The target was the plasmid stabilisation system protein from Alphaproteobacteria.

Target sequence: MIISGPAARDLDEILDYIAADNPAAAERVYKAIETAVQKLPQYPGLGRNGRHPETRELSVPGLPYLVVYHTSPDAVTILAVFHGARDLARALRERGQPG

Starting nanobody binder, numbered sequentially along the chain: QVQLQESGGGLVQAGGSLRLSCAASGRTFTLKYMGWFRQAPGKEREFVAAINLDDGSTYDADSVKGRFAISRDNAKNTVYLQMNSLKPEDTAVYYCAATSSLSTSFLEGGFPYWGQGTQVTVSS

Computed backbone of the complex, before any changes:
Amino acid sequence: MIISGPAARDLDEILDYIAADNPAAAERVYKAIETAVQKLPQYPGLGRNGRHPETRELSVPGLPYLVVYHTSPDAVTILAVFHGARDLARALRERGQPG
Amino acid sequence: QVQLQESGGGLVQAGGSLRLSCAASGRTFTLKYMGWFRQAPGKEREFVAAINLDDGSTYDADSVKGRFAISRDNAKNTVYLQMNSLKPEDTAVYYCAATSSLSTSFLEGGFPYWGQGTQVTVSS
Repeated sequence: MIISGPAARDLDEILDYIAADNPAAAERVYKAIETAVQKLPQYPGLGRNGRHPETRELSVPGLPYLVVYHTSPDAVTILAVFHGARDLARALRERGQPG
Repeated sequence: QVQLQESGGGLVQAGGSLRLSCAASGRTFTLKYMGWFRQAPGKEREFVAAINLDDGSTYDADSVKGRFAISRDNAKNTVYLQMNSLKPEDTAVYYCAATSSLSTSFLEGGFPYWGQGTQVTVSS
């Protein structure tokens, strides 16, 4: 499993936002995202089809986060992490494309 | 955010030693692997060594096995590369790199966080 540069930055922004008020909550959110995505190498079809045919989207249980990923025979690549409608709408305008 | 700062590069004669350091700052609780890559002029960046910050397991490229040792000081969020028996072909810019538990590839694309690089020059 690989995390892309953009996805790592998305996650950093999410965690920075939470940690400003509650550092322990930031760690719990990271752990929840980690737990959710760690299943993807064994179950790459776990998410739904993404906006593009080459992407899939995994909802993090109990949290308002959406993980966009790509599957290949060799790896699962995490492409983006969005916080509900706030981050998704902004990311679609800024990136214009794939996930 | 995660930031990496390298130090310890310089000029050394063949057969000599250097120790590189890389300090991580920011959200270090997301980090699981830290390591080193190098790039000689006109060549692609190549993996040198990495360490698992949780269990201390190390991974070395064949070209440096037995000469380089990676280690960690988790209390300081720092990794070290001890470079011994240096050869002119070890001359390169050395980059610190880090990734989280969300990536398990030691290829360059598996590391989202990078330092600025430090020059190591080995004279004959």

Nothing here was measured: all structures and effects on binding were computational predictions.

The first step swapped F to Y at position 29 of the binder, and the predicted call was better. In CDR1, F29 had rested against the target's L15, A26, E27 and Y30. Tyrosine kept the packing on E27 and Y30 and added a hydrogen bond to the backbone of E27, while the binder's R27 gained one to the backbone of target D12. Keeping an aromatic ring while adding a polar tip probably suited this helical surface. The variant became the baseline.

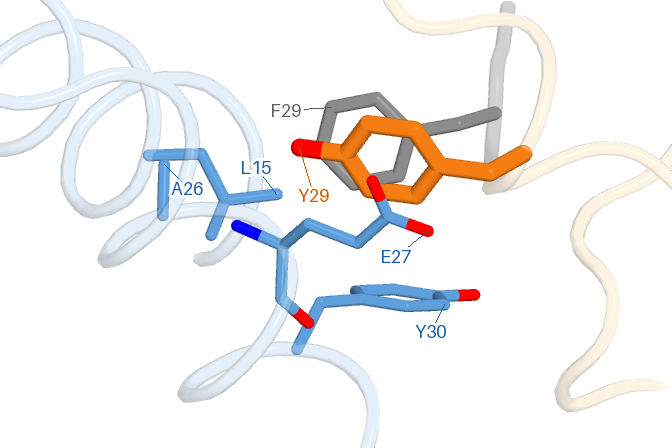
F to Y at position 29 beside target L15, A26, E27 and Y30, with the old side chain gray, the new one orange and target residues blue. Dashes in these pictures mark polar contacts in a single prediction; the text follows the consensus of the predictions, so the two can differ.

The binder was next altered by S to F at position 100, and its predicted grip loosened. This CDR3 serine had hydrogen-bonded to the target's Y30. Phenylalanine gave up that bond and pressed against target I3, A8, D12 and Y30, while the binder's S101 gained a backbone hydrogen bond to Y30. The ring may have been too bulky for the space, a reminder that touching more of the target need not mean fitting it better. S100 stayed.

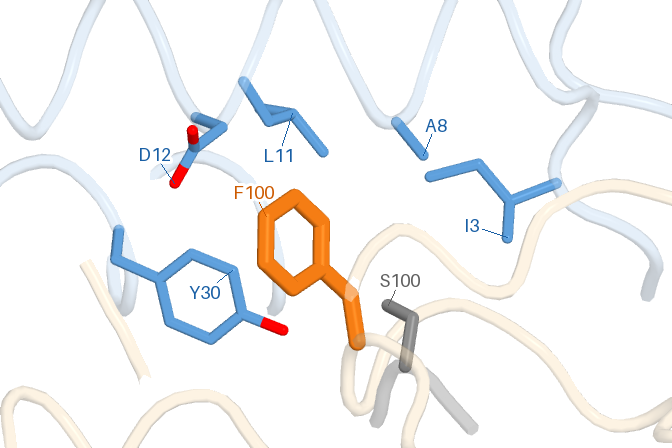
S to F at position 100, with target I3, A8, L11, D12 and Y30.

With Y to E at position 29 in place, predicted binding fell sharply. The tyrosine had engaged the target's E27 and Y30, but the glutamate variant could not be placed reliably on the target. Removing the ring and bringing a negative charge near E27 were both plausible causes. Y29 was kept.

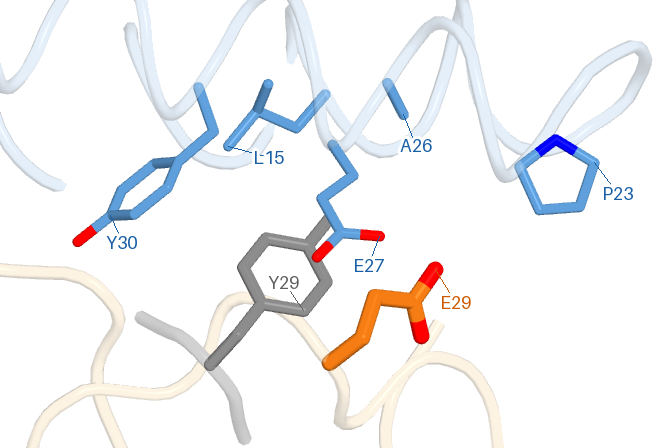
Y to E at position 29, with target L15, P23, A26, E27 and Y30.

The next step looked at G to D at position 109, which did essentially nothing to predicted binding. The CDR3 glycine had only grazed the target's I2, and aspartate merely brushed I2 and I3. Nearby, the binder's L102 took up packing on target M1 as T104 lost it, and S103 and S105 settled against I2. Position 109 seemed too peripheral for the added charge to matter, and the baseline stood.

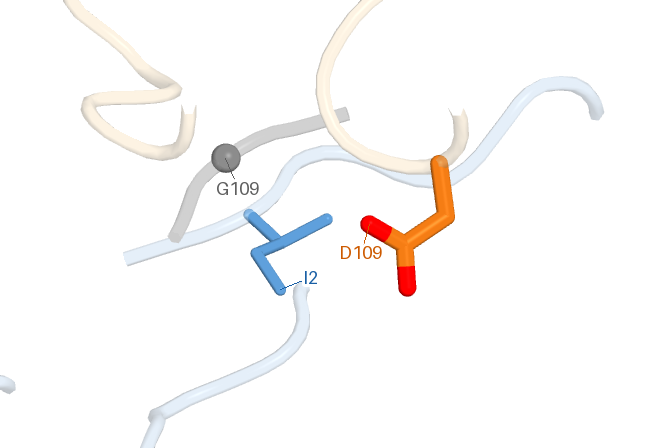
G to D at position 109 near target I2, with the old binder laid onto the new pose.

Y to R at position 29 came together with S to T at position 103, and the predicted call was far worse. Y29 had lain against the target's E27 and Y30, whereas S103 in CDR3 had scarcely reached M1 and I3. The variant had no dependable bound arrangement. Losing the ring was the likelier cause, even with a positive charge offered to E27, but the paired swaps could not be separated. Neither was kept.

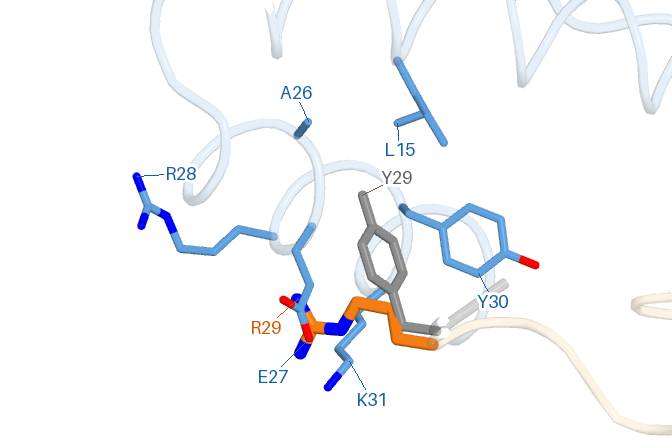
Y to R at position 29 near target L15, A26, E27, R28, Y30 and K31, with the variant laid onto the earlier design's pose.

Altering the binder by S to A at position 101 weakened its modelled hold. The serine had hydrogen-bonded to the target's Y30 and E34, while alanine only leaned on Y30. Because alanine is serine without the hydroxyl, this was a fairly clean sign that the polar group was useful here. The baseline retained S101.

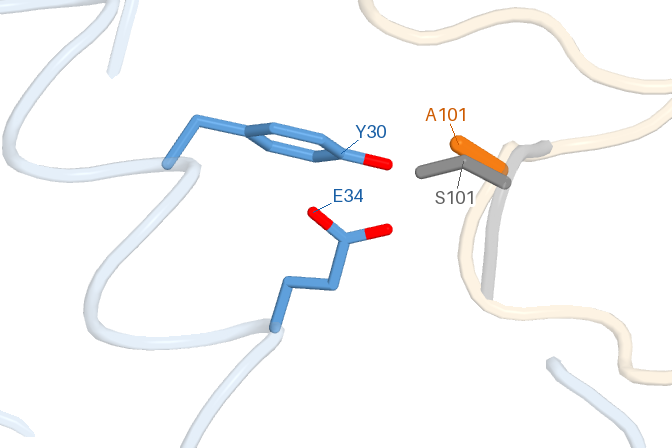
S to A at position 101, with target Y30 and E34.

With R to I at position 27 and T to Y at position 30, expected binding dropped steeply. In CDR1, R27 had formed a salt bridge with the target's D16, hydrogen-bonded to the backbone of D12 and packed on L15 and D16. The binder's T30 had met target Y30 through packing and a backbone hydrogen bond. The new pair left the binder's placement uncertain. Isoleucine offered the aspartates no polar partner, and tyrosine may have crowded its site, so either could have been responsible. Both were discarded.

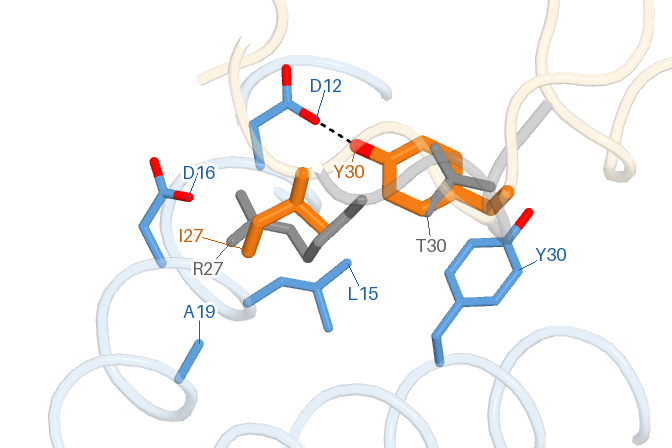
R to I at position 27 and T to Y at position 30, with target D12, L15, D16, A19 and Y30.

Next came P to H at position 112, which greatly enhanced predicted binding. The CDR3 proline had packed on the target's A8. Histidine kept that contact, extended it to G5 and hydrogen-bonded to the backbone of I3. Small residues such as glycine and alanine leave room for a ring to approach the main chain, and histidine can then make a bond that proline's side chain cannot. That combination probably explained the gain, and the variant became the baseline.

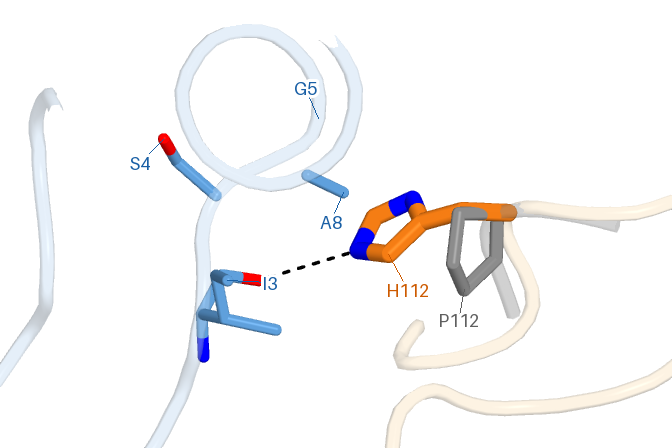
P to H at position 112, with target I3, S4, G5 and A8.

For T to I at position 30, the predicted call was no real difference. Isoleucine still packed on the target's Y30. The backbone hydrogen bond to that residue disappeared, but the binder's S100 picked up a bond to it, perhaps in compensation. Threonine and isoleucine both branch close to the backbone, and either shape seemed acceptable. T30 remained.

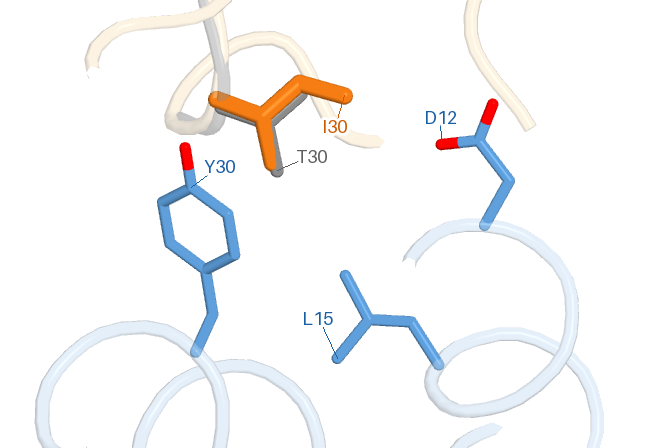
T to I at position 30, with target D12, L15 and Y30.

The binder was then altered by R to K at position 27 and Y to W at position 113, and its computed grip slackened. Lysine lost arginine's backbone hydrogen bond but made salt bridges with the target's D12 and D16. In CDR3, Y113 had packed on D12 and hydrogen-bonded to it, whereas tryptophan found no lasting contact. The binder's Y29 also lost its bond to target E27, and H112 its packing on G5. These losses may have outweighed the extra salt bridge, though neither swap was isolated. The baseline was unchanged.

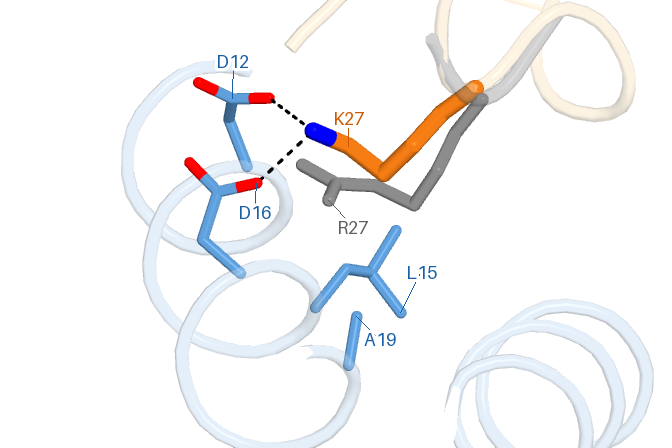
R to K at position 27, with target D12, L15, D16 and A19.

With R to L at position 27 and H to N at position 112 in place, predicted binding fell. Leucine packed on the target's L15 but gave up the polar links to D12 and D16. Asparagine touched A8 without histidine's packing on G5 or its bond to the I3 backbone. The binder's Y29 again lost its bond to target E27. Both swaps removed polar contacts, so both may have contributed, and neither was carried forward.

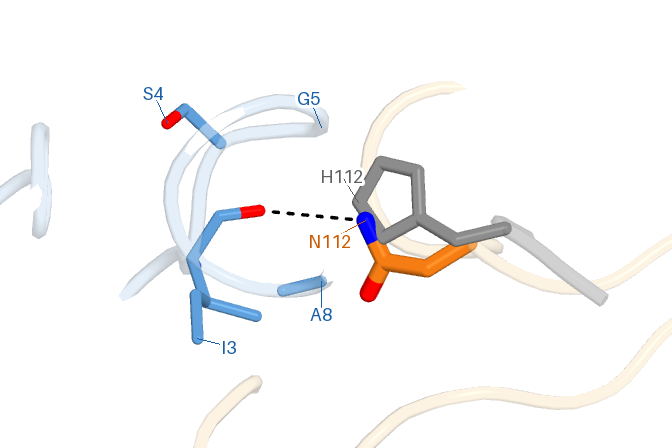
H to N at position 112, with target I3, S4, G5 and A8.

The following step paired R to N at position 27 with G to N at position 110, and this enhanced predicted binding. N27 replaced arginine's salt bridge and other contacts with a hydrogen bond to the target's D16. N110 in CDR3 just skimmed target I2, where glycine had made no persistent contact.

The wider interface shifted too. The binder's K32 formed a salt bridge with target E34, and S101 left Y30 and E34 to pack on I2 and hydrogen-bond to the backbone of I3. The binder's Y29 lost its bond to E27, suggesting that this bond was dispensable. The gain may have come from the rearrangement as a whole and could not be assigned to either swap. Both entered the baseline.

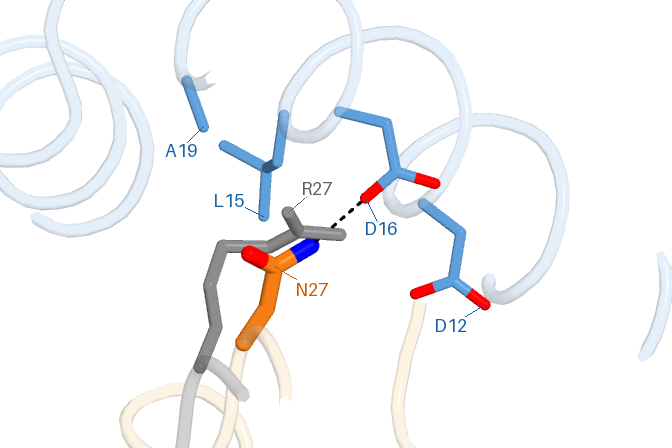
R to N at position 27, with target D12, L15, D16 and A19.

Y to Q at position 29 arrived with S to I at position 101, and the predicted call was much worse. Y29 had been packing on the target's L15, E27 and Y30, and S101 had engaged I2 and I3. With the ring and the serine hydroxyl both gone, no trustworthy complex emerged. Earlier single swaps suggested that either loss could hurt, so the blame stayed unresolved. The baseline held.

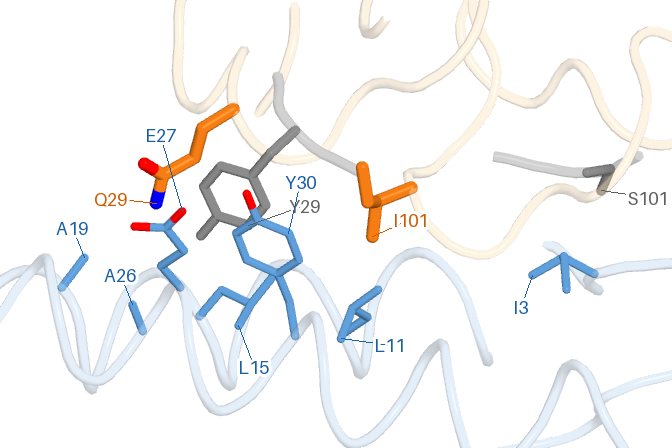
Y to Q at position 29 and S to I at position 101, with target I3, L11, L15, A19, A26, E27 and Y30.

The binder was again altered by S to F at position 100, now on the newer baseline, and its predicted grip loosened greatly. Serine had made only glancing contact with the target's I3. Phenylalanine packed on I3, A8 and L11, and the binder's framework residue Q1 gained packing on target D12. These contacts alone did not explain the decline, though crowding would fit both attempts at this swap. S100 was retained.

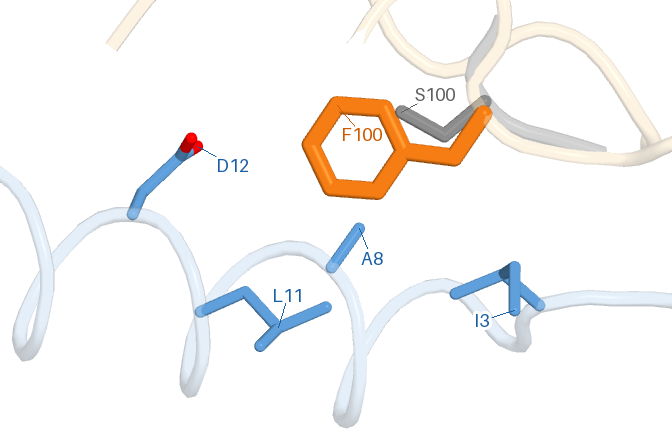
S to F at position 100, with target I3, A8, L11 and D12.

With Y to L at position 113, modelled binding plunged. Tyrosine had both rested on the target's D12 and hydrogen-bonded to it, and the leucine variant could not be positioned with any certainty. Leucine has neither a flat ring nor a hydroxyl to offer a carboxylate. Together with tryptophan's earlier loss of contact, this pointed to a need for tyrosine's particular shape and polar tip. Y113 stayed.

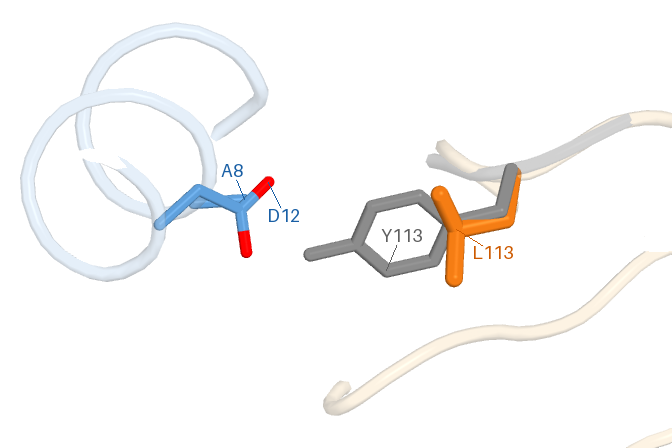
Y to L at position 113 near target A8 and D12, with the variant laid onto the earlier design's pose.

Another step combined T to I at position 30 with F to Y at position 111, and did little to predicted binding. As before, isoleucine kept the packing on the target's Y30 without the backbone hydrogen bond. Position 111 in CDR3 made no sustained contact with either ring, so the added hydroxyl apparently had no partner on the target. Neither swap was adopted.

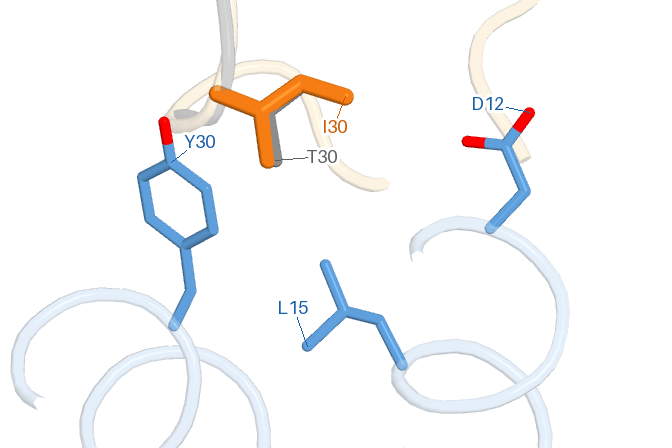
T to I at position 30, with target D12, L15 and Y30.

For Y to V at position 29, the predicted call was far worse. Tyrosine had spanned the target's L15, E27 and Y30, whereas the valine variant yielded no credible bound structure. Valine is hydrophobic but short, which suggested that this patch needed the breadth of an aromatic ring. Y29 was kept.

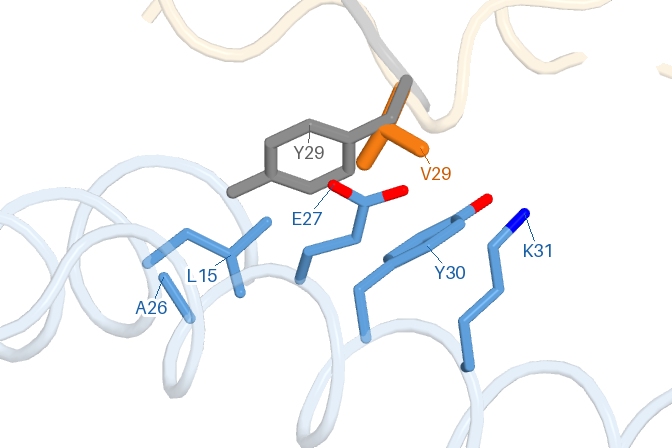
Y to V at position 29, with target L15, A26, E27, Y30 and K31.

The best design overall carried R to N at position 27, F to Y at position 29, G to N at position 110 and P to H at position 112. It was predicted to bind far better than the starting nanobody, and its interface was modelled with confidence.

Final sequence: QVQLQESGGGLVQAGGSLRLSCAASGNTYTLKYMGWFRQAPGKEREFVAAINLDDGSTYDADSVKGRFAISRDNAKNTVYLQMNSLKPEDTAVYYCAATSSLSTSFLEGNFHYWGQGTQVTVSS

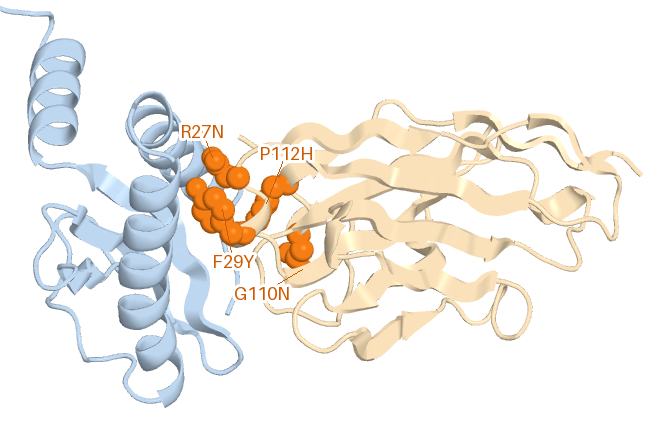
The whole final complex, with the target pale blue, the binder pale orange and side chains that differ from the start as orange spheres.

The predictions favored an aromatic ring at binder position 29, preferably tyrosine, against the target's L15, E27 and Y30. They also favored histidine at 112, reaching target A8 and the backbone of I3, and tyrosine at 113, bonded to target D12. Small serines suited 100 and 101, with the hydroxyl at 101 apparently useful. Position 27 did best with a polar partner for target D16, and the neutral asparagine sufficed when paired with N110. Supporting contacts, never tested by swaps, came from binder Q1 to target D16, K32 to E34 and L102 to the backbone of M1.

Position 30 tolerated threonine or isoleucine, and the swaps tried at 109 and 111 mattered little. The predictions argued against non-aromatic residues at 29, phenylalanine at 100, alanine at 101 and leucine at 113. More tentatively, since these appeared only in paired swaps, they disfavored hydrophobic residues at 27, asparagine at 112 and tryptophan at 113.